Client: The target is a bacterial AtuA-like ferredoxin-fold domain-containing protein, and the binder is a nanobody. Where do they meet?

Target: MRVMLHEVAHCRAGDKGDTSILSLFPFDDRHFADLEREVTTERVREHLAGQVRGEVVRYVLPKLCALQFRCRQALDGGVTTSLALDTHGKGMSSRLLAMEIELSG

Starting nanobody: EVQLVESGGRLVRTGGSLRLSCAASGLTSDNYDSSWFRQAPGKEREVVADISGSDGSTWHADFVKGRFTISRDNAKNTVYLQMNSLKPEDTAVYYCARYYVEDFFIIDHWGQGTQVTVSS

Folding the sequences together gives this model.
């Protein structure tokens, strides 16, 4: 079943220098395995390509049923040039939550 | 300010043992959970073990279960990873992290890593 990520998860964003930090939590822990499988560093990098120019590192925190992403050279942590007209003022968490994922069950 | 310093990484032979340490300054240990991660060349970082700051409960990834044990010494503000029965696939940079959750946001601190190399 395909869903938008915002239907099944909450995401908060923070910044540390030019690095954006995205914390992703499922509303229901039963979906954590689906999030881990579907929300990969590759998909995050592709989905946020207009906002993230550097490395994306993912941290899997099973005890919290959470994923954390550190996105280097993120435009939300500095001057935004590539998204200023279309997405200025939209946070990286809102952009990430627009990703479609497949739930297995 | 918060600083985490890993130590203990070195070259060991297959079947050997090693203890990693992660000393923290600038934190109160009861507010933070602690984890060990590792990253082998060409691979993503993966969580190895976790210990709760509040009650000391532990979690270990299946690929290290029975071989690795996370522990802590609150008096020294230090978290350990005891690594036994080491295999070549355990070769990686090992990172410690301290973290807590506030309003669905993970506040985290990381060390610089310590290299563990397991020779065949």
């Amino acid at each position: 079943m395909r869903v938008m990520l915002h239907e099944v998860a909450h995401c908060r964003a923070g910044d540390k220098g030019d690095t954006s930090i995205l914390s992703l939590f499922p509303f229901d822990d039963r979906h954590f395995a689906d999030l881990e499988r579907e929300v990969t560093t590759e998909r995050v990098r592709e989905h946020l390509a207009g906002q993230v120019r550097g490395e994306v590192v993912r941290y899997v925190l099973p005890k919290l049923c959470a994923l954390q992403f550190r996105c280097r050279q993120a435009l939300d942590g500095g001057v935004t040039t590539s998204l200023a007209l279309d997405t200025h003022g939209k946070g990286m968490s809102s952009r990430l939550l627009a990703m479609e994922i497949e739930l297995s069950g | 300010e918060v600083q985490l310093v890993e130590s203990g990484g070195r070259l060991v032979r297959t079947g050997g043992s090693l203890r990693l340490s992660c000393a923290a300054s600038g934190l109160t240990s009861d507010n933070y959970d602690s984890s060990w991660f590792r990253q082998a060349p060409g691979k993503e970082r993966e969580v190895v073990a976790d210990i709760s700051g509040s009650d000391g409960s532990t979690w270990h990834a299946d690929f290290v279960k029975g071989r690795f044990t996370i522990s802590r010494d609150n008096a020294k503000n230090t978290v350990y990873l005891q690594m036994n029965s080491l295999k070549p696939e355990d070769t990686a940079v090992y990172y410690c992290a301290r973290y807590y959750v506030e309003d669905f946001f993970i506040i985290d601190h990381w060390g610089q890593g310590t290299q563990v190399t397991v020779s065949s």

Consultant: The site spans target strands bearing Arg12, Ser23, Phe25, Tyr59 and Leu61, plus a loop of Pro62, Lys63 and Leu64. Numbering runs sequentially along each chain. All structures and outcomes here are computed, not measured.

Client: What does the nanobody mutation I106L, in CDR3, do?

Consultant: Predicted binding is weaker. Ile106 nestles among the target's Ser23, Phe25, Leu61, Leu64 and Gln68, with a backbone hydrogen bond to Ser23. The leucine variant cannot be placed reliably. Since both residues are hydrophobic and equal in size, shape probably matters here.

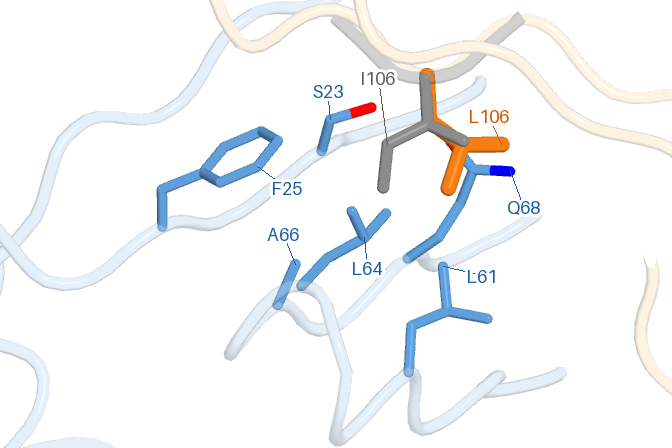
I106L overlaid on the earlier pose, with the old side chain gray, the new one orange, and target residues including Phe25, Leu61 and Leu64 blue. These views use one predicted model apiece and draw its polar contacts as dashes; the text counts only contacts that most of the models share.

Client: What about D33Y, in CDR1?

Consultant: Predicted binding is much stronger, and this becomes the current lead. Aspartate only grazes the target's Lys63 and Leu64, whereas tyrosine rests against both, plausibly covering their hydrocarbon portions with its ring. The binder's Asp50 and Trp59 also gain contacts with that loop, including a hydrogen bond from Asp50 to the Lys63 backbone, although its Arg45 loses a hydrogen bond to target Tyr59.

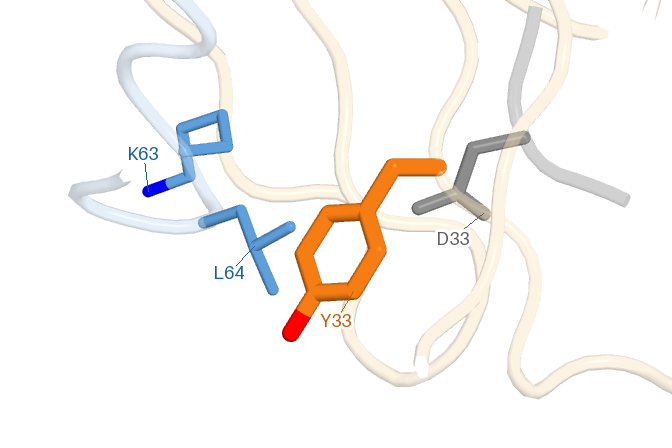
D33Y beside target Lys63 and Leu64.

Client: How does D103W in CDR3 fare?

Consultant: It is predicted to be strongly deleterious. In the current lead, Asp103 forms a salt bridge with target Arg12. With tryptophan, no dependable binding arrangement emerges. This round alone cannot separate lost charge from added bulk.

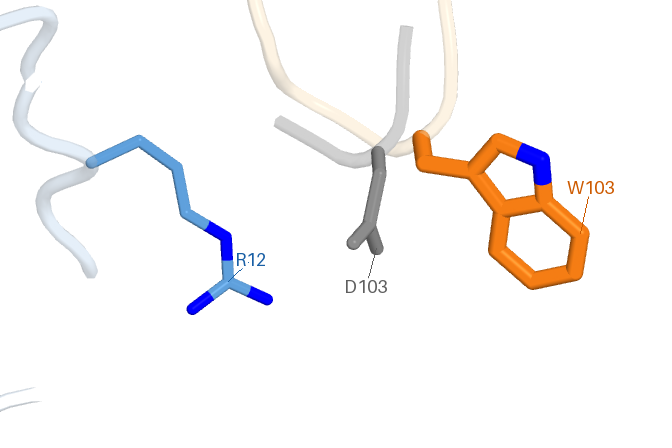
D103W with target Arg12.

Client: And S52N, in CDR2?

Consultant: Predicted binding is much weaker. Ser52 only brushes target Lys63, yet the asparagine variant has no trustworthy placement. Room may be tight there, but that light contact does not explain so large an effect.

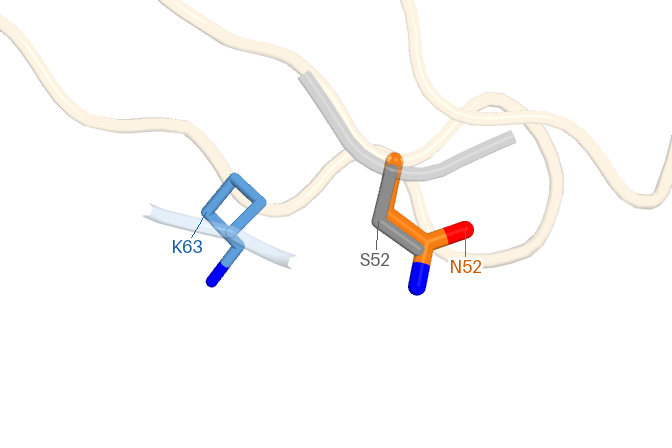
S52N overlaid on the earlier pose, near target Lys63.

Client: What happens with D103Q?

Consultant: It is predicted to be neutral, so the current lead keeps aspartate. The salt bridge to target Arg12 gives way to a backbone hydrogen bond with the same residue. The negative charge thus seems dispensable, which suggests that tryptophan's problem is its bulky ring.

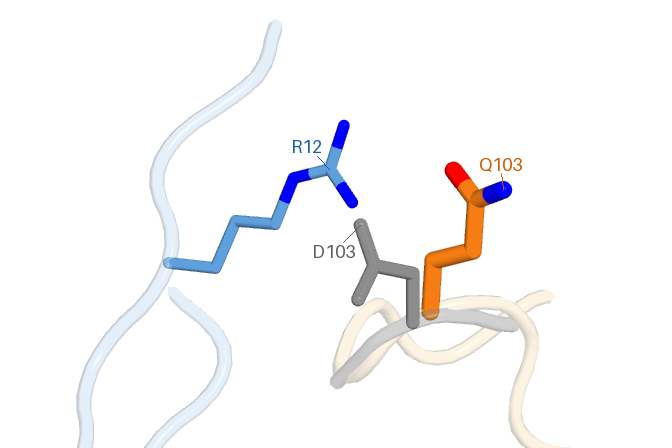
D103Q next to target Arg12.

Client: How about T58A, in CDR2?

Consultant: Predicted binding is about the same, and the mutation is not kept. Threonine and alanine both merely skim target Lys63, so the hydroxyl appears to contribute little.

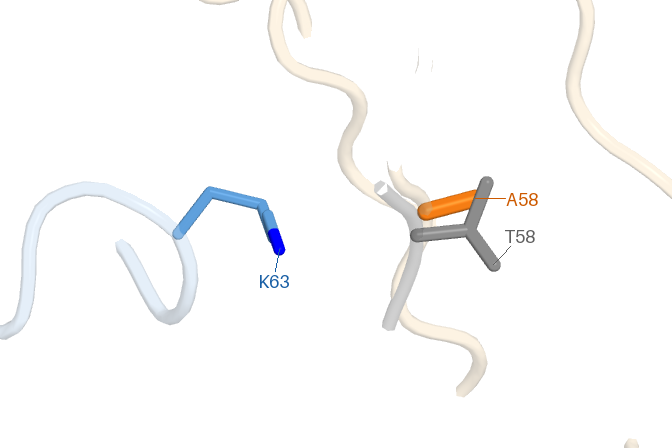
T58A near target Lys63.

Client: What does I106K do?

Consultant: It makes predicted binding much weaker, leaving the complex too uncertain to interpret. Isoleucine sits against the target's Phe25, Leu61 and Leu64, a nonpolar patch that would probably offer a charged lysine little compensation for leaving water.

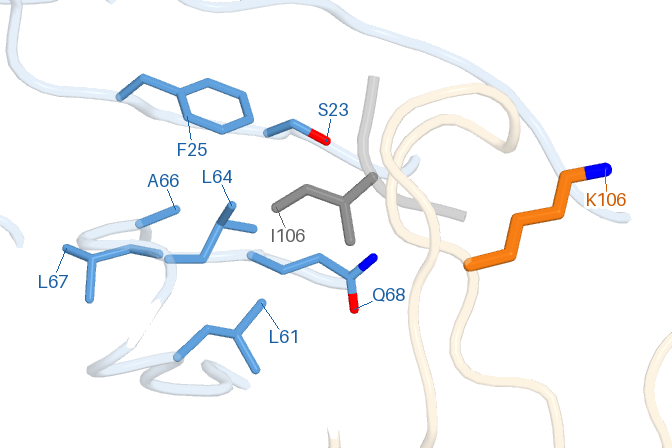
I106K overlaid on the earlier pose, among target Ser23, Phe25, Leu61 and Leu64.

Client: And I106L, now with Tyr33 present?

Consultant: Predicted binding is much weaker than for the current lead. Again the variant finds no convincing position on the target. Leucine branches one carbon farther from the backbone than isoleucine, which may spoil the fit, and Tyr33 does not make up for it.

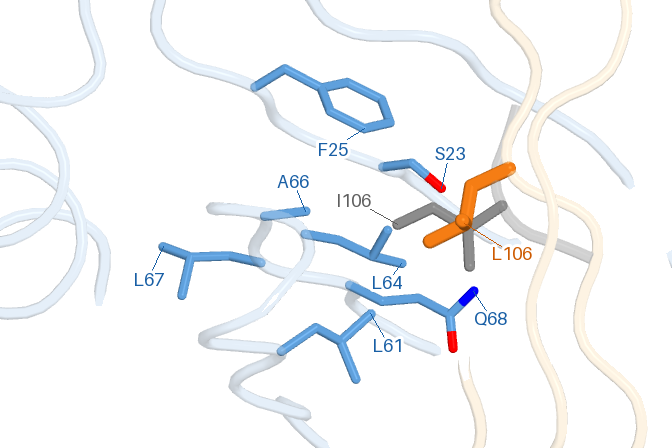
I106L with target Ser23, Phe25, Leu61, Leu64 and Gln68.

Client: What comes of V101L, in CDR3?

Consultant: It is predicted to be deleterious. Leucine meets the target's Phe25 and Leu64 as valine does, but binder Ile106 loses its backbone hydrogen bond to target Ser23. Binder Glu44 also comes near the like-charged target Glu42, while binder Phe104 gains contact with target Arg12. The longer side chain may nudge the interface out of alignment.

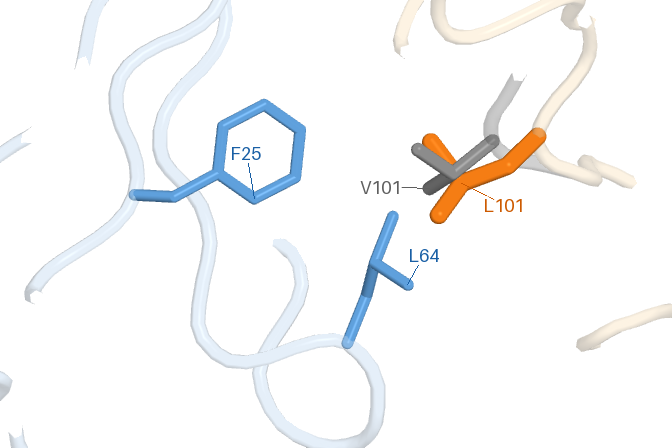
V101L beside target Phe25 and Leu64.

Client: What about F104G, in the same loop?

Consultant: Predicted binding is stronger, and the mutation joins the current lead. Phenylalanine leans on target His10, while glycine makes only glancing contact with Arg12, Ser23 and Phe25. Binder Phe105 also loses contact with target Gly14. These contacts do not explain the gain; glycine's backbone freedom may let CDR3 settle with less strain.

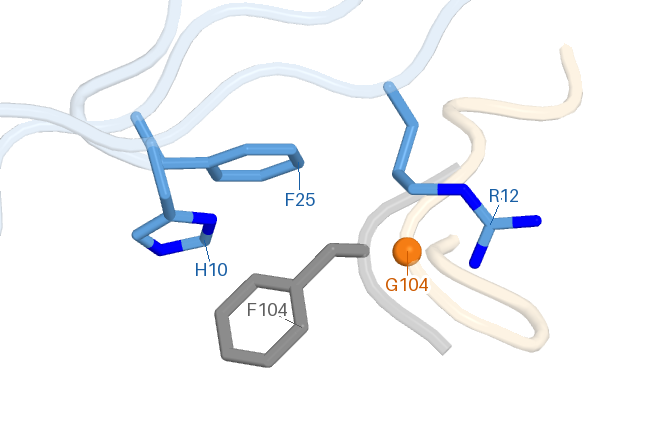
F104G with target His10, Arg12 and Phe25.

Client: How does D108M, also in CDR3, turn out?

Consultant: It is predicted to be beneficial and is carried forward. Aspartate's salt bridge with target Arg70 is exchanged for methionine's contact with target Leu61, and binder Ile106 no longer rests against target Gln68. Covering more of the hydrophobic patch is plausibly worth more than a charge pair that competes with water.

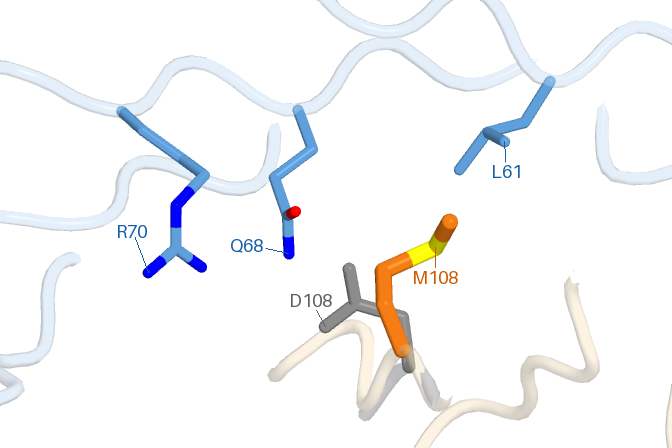
D108M with target Leu61, Gln68 and Arg70.

Client: What is the effect of I106N?

Consultant: Predicted binding is much weaker. In the current lead, Ile106 combines its hydrophobic contacts with backbone hydrogen bonds to the target's Ser23 and Gln68. Asparagine yields no reliable complex, and its polar amide is presumably a poor match for the nonpolar patch.

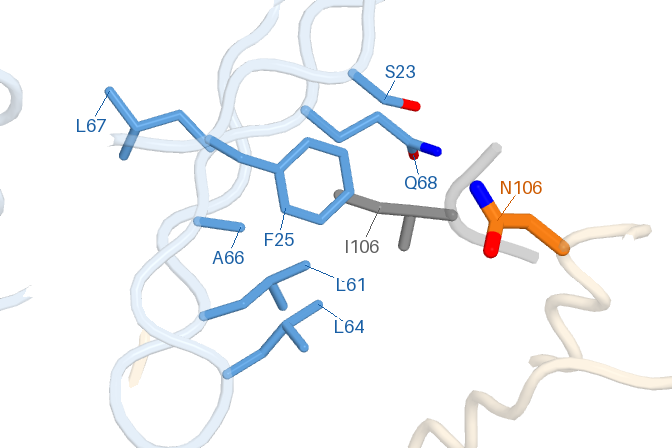
I106N overlaid on the earlier pose, among target Ser23, Phe25, Leu61, Leu64 and Gln68.

Client: And T58Q?

Consultant: This one is predicted to be neutral, so threonine stays. Glutamine, like threonine and alanine, hardly reaches target Lys63, suggesting a tolerant position at the edge of the interface.

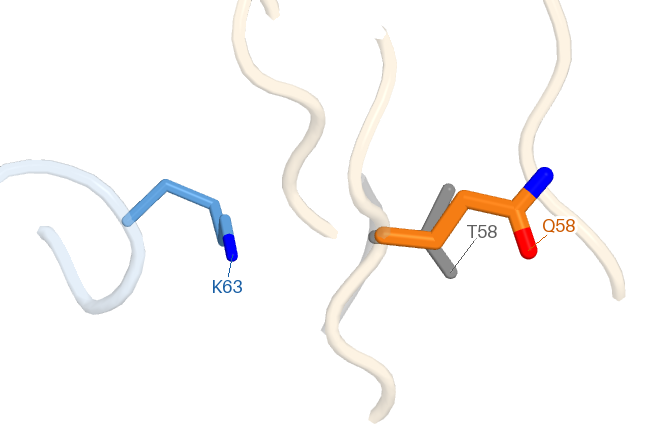
T58Q near target Lys63.

Client: What about S57T, next door in CDR2?

Consultant: Predicted binding is essentially unchanged, and the current lead keeps serine. Both residues carry a hydroxyl and both hydrogen-bond to target Lys63, so the extra methyl group seems to matter little.

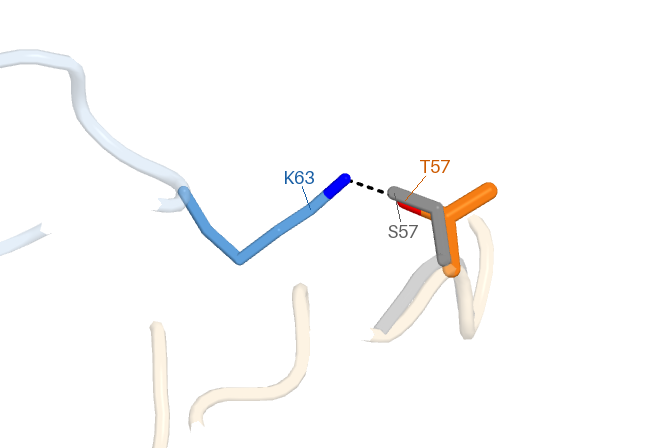
S57T beside target Lys63.

Client: How does Y33I compare?

Consultant: Predicted binding is weaker. Isoleucine still lies against the target's Lys63 and Leu64, but binder Phe37 loses contact with target Leu61, and binder Asp50 with target Pro62. A hydrogen bond from binder Glu44 to target Thr41 and renewed packing of binder Ile106 against target Gln68 apparently fail to compensate. Tyrosine's broad ring may seat the target loop better.

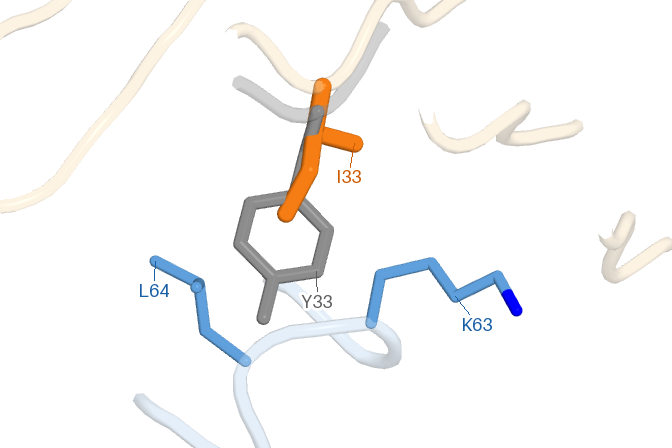
Y33I with target Lys63 and Leu64.

Client: What does F105Y in CDR3 do?

Consultant: It is predicted to be neutral and is not adopted. Phenylalanine lies along the target's Arg12, Ala13 and Gly14 in this comparison. Tyrosine keeps the first two contacts, loses the third and adds a hydrogen bond to Arg12, seemingly an even trade.

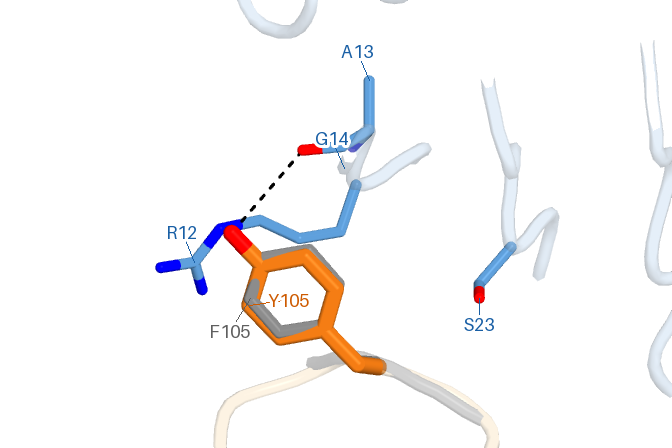
F105Y with target Arg12, Ala13, Gly14 and Ser23.

Client: Which design comes out best overall?

Consultant: The one combining D33Y, F104G and D108M, whose predicted binding is much stronger than the starting nanobody's.

Its sequence: EVQLVESGGRLVRTGGSLRLSCAASGLTSDNYYSSWFRQAPGKEREVVADISGSDGSTWHADFVKGRFTISRDNAKNTVYLQMNSLKPEDTAVYYCARYYVEDGFIIMHWGQGTQVTVSS

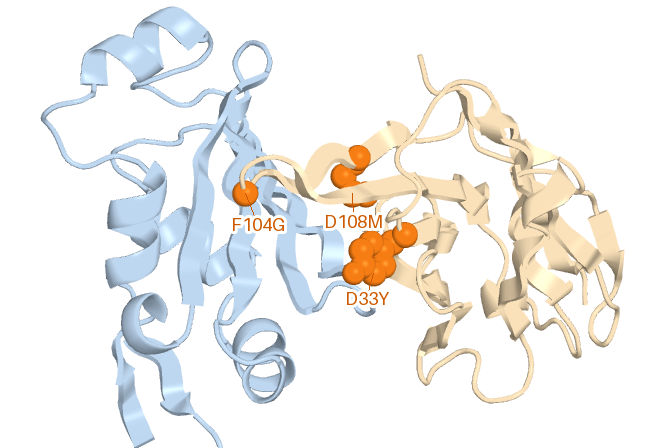
The whole final complex, with the target pale blue, the binder pale orange, and the changes from the start as orange spheres.

Client: So what does this target want from a binder?

Consultant: The predictions favor well-fitted hydrophobic cover over the target's Phe25, Leu61 and Leu64. Binder Ile106 is central, with backbone hydrogen bonds to target Ser23 and Gln68. Around it, they prefer valine to leucine at 101, methionine to aspartate at 108, and glycine to phenylalanine at 104.

At the target's Pro62 to Leu64 loop, they favor tyrosine at binder position 33, with either serine or threonine at 57. Near target Arg12, they accept aspartate or glutamine at 103 and phenylalanine or tyrosine at 105. The binder's Phe37, Arg45, Val47, Asp50, Trp59, Tyr99 and Trp110 line the target's stretch from Tyr59 to Leu64, though no round tests them.

Binder position 58 appears forgiving. The changes to avoid, by these predictions, are leucine, lysine or asparagine at 106, tryptophan at 103, asparagine at 52, leucine at 101, and aspartate or isoleucine at 33.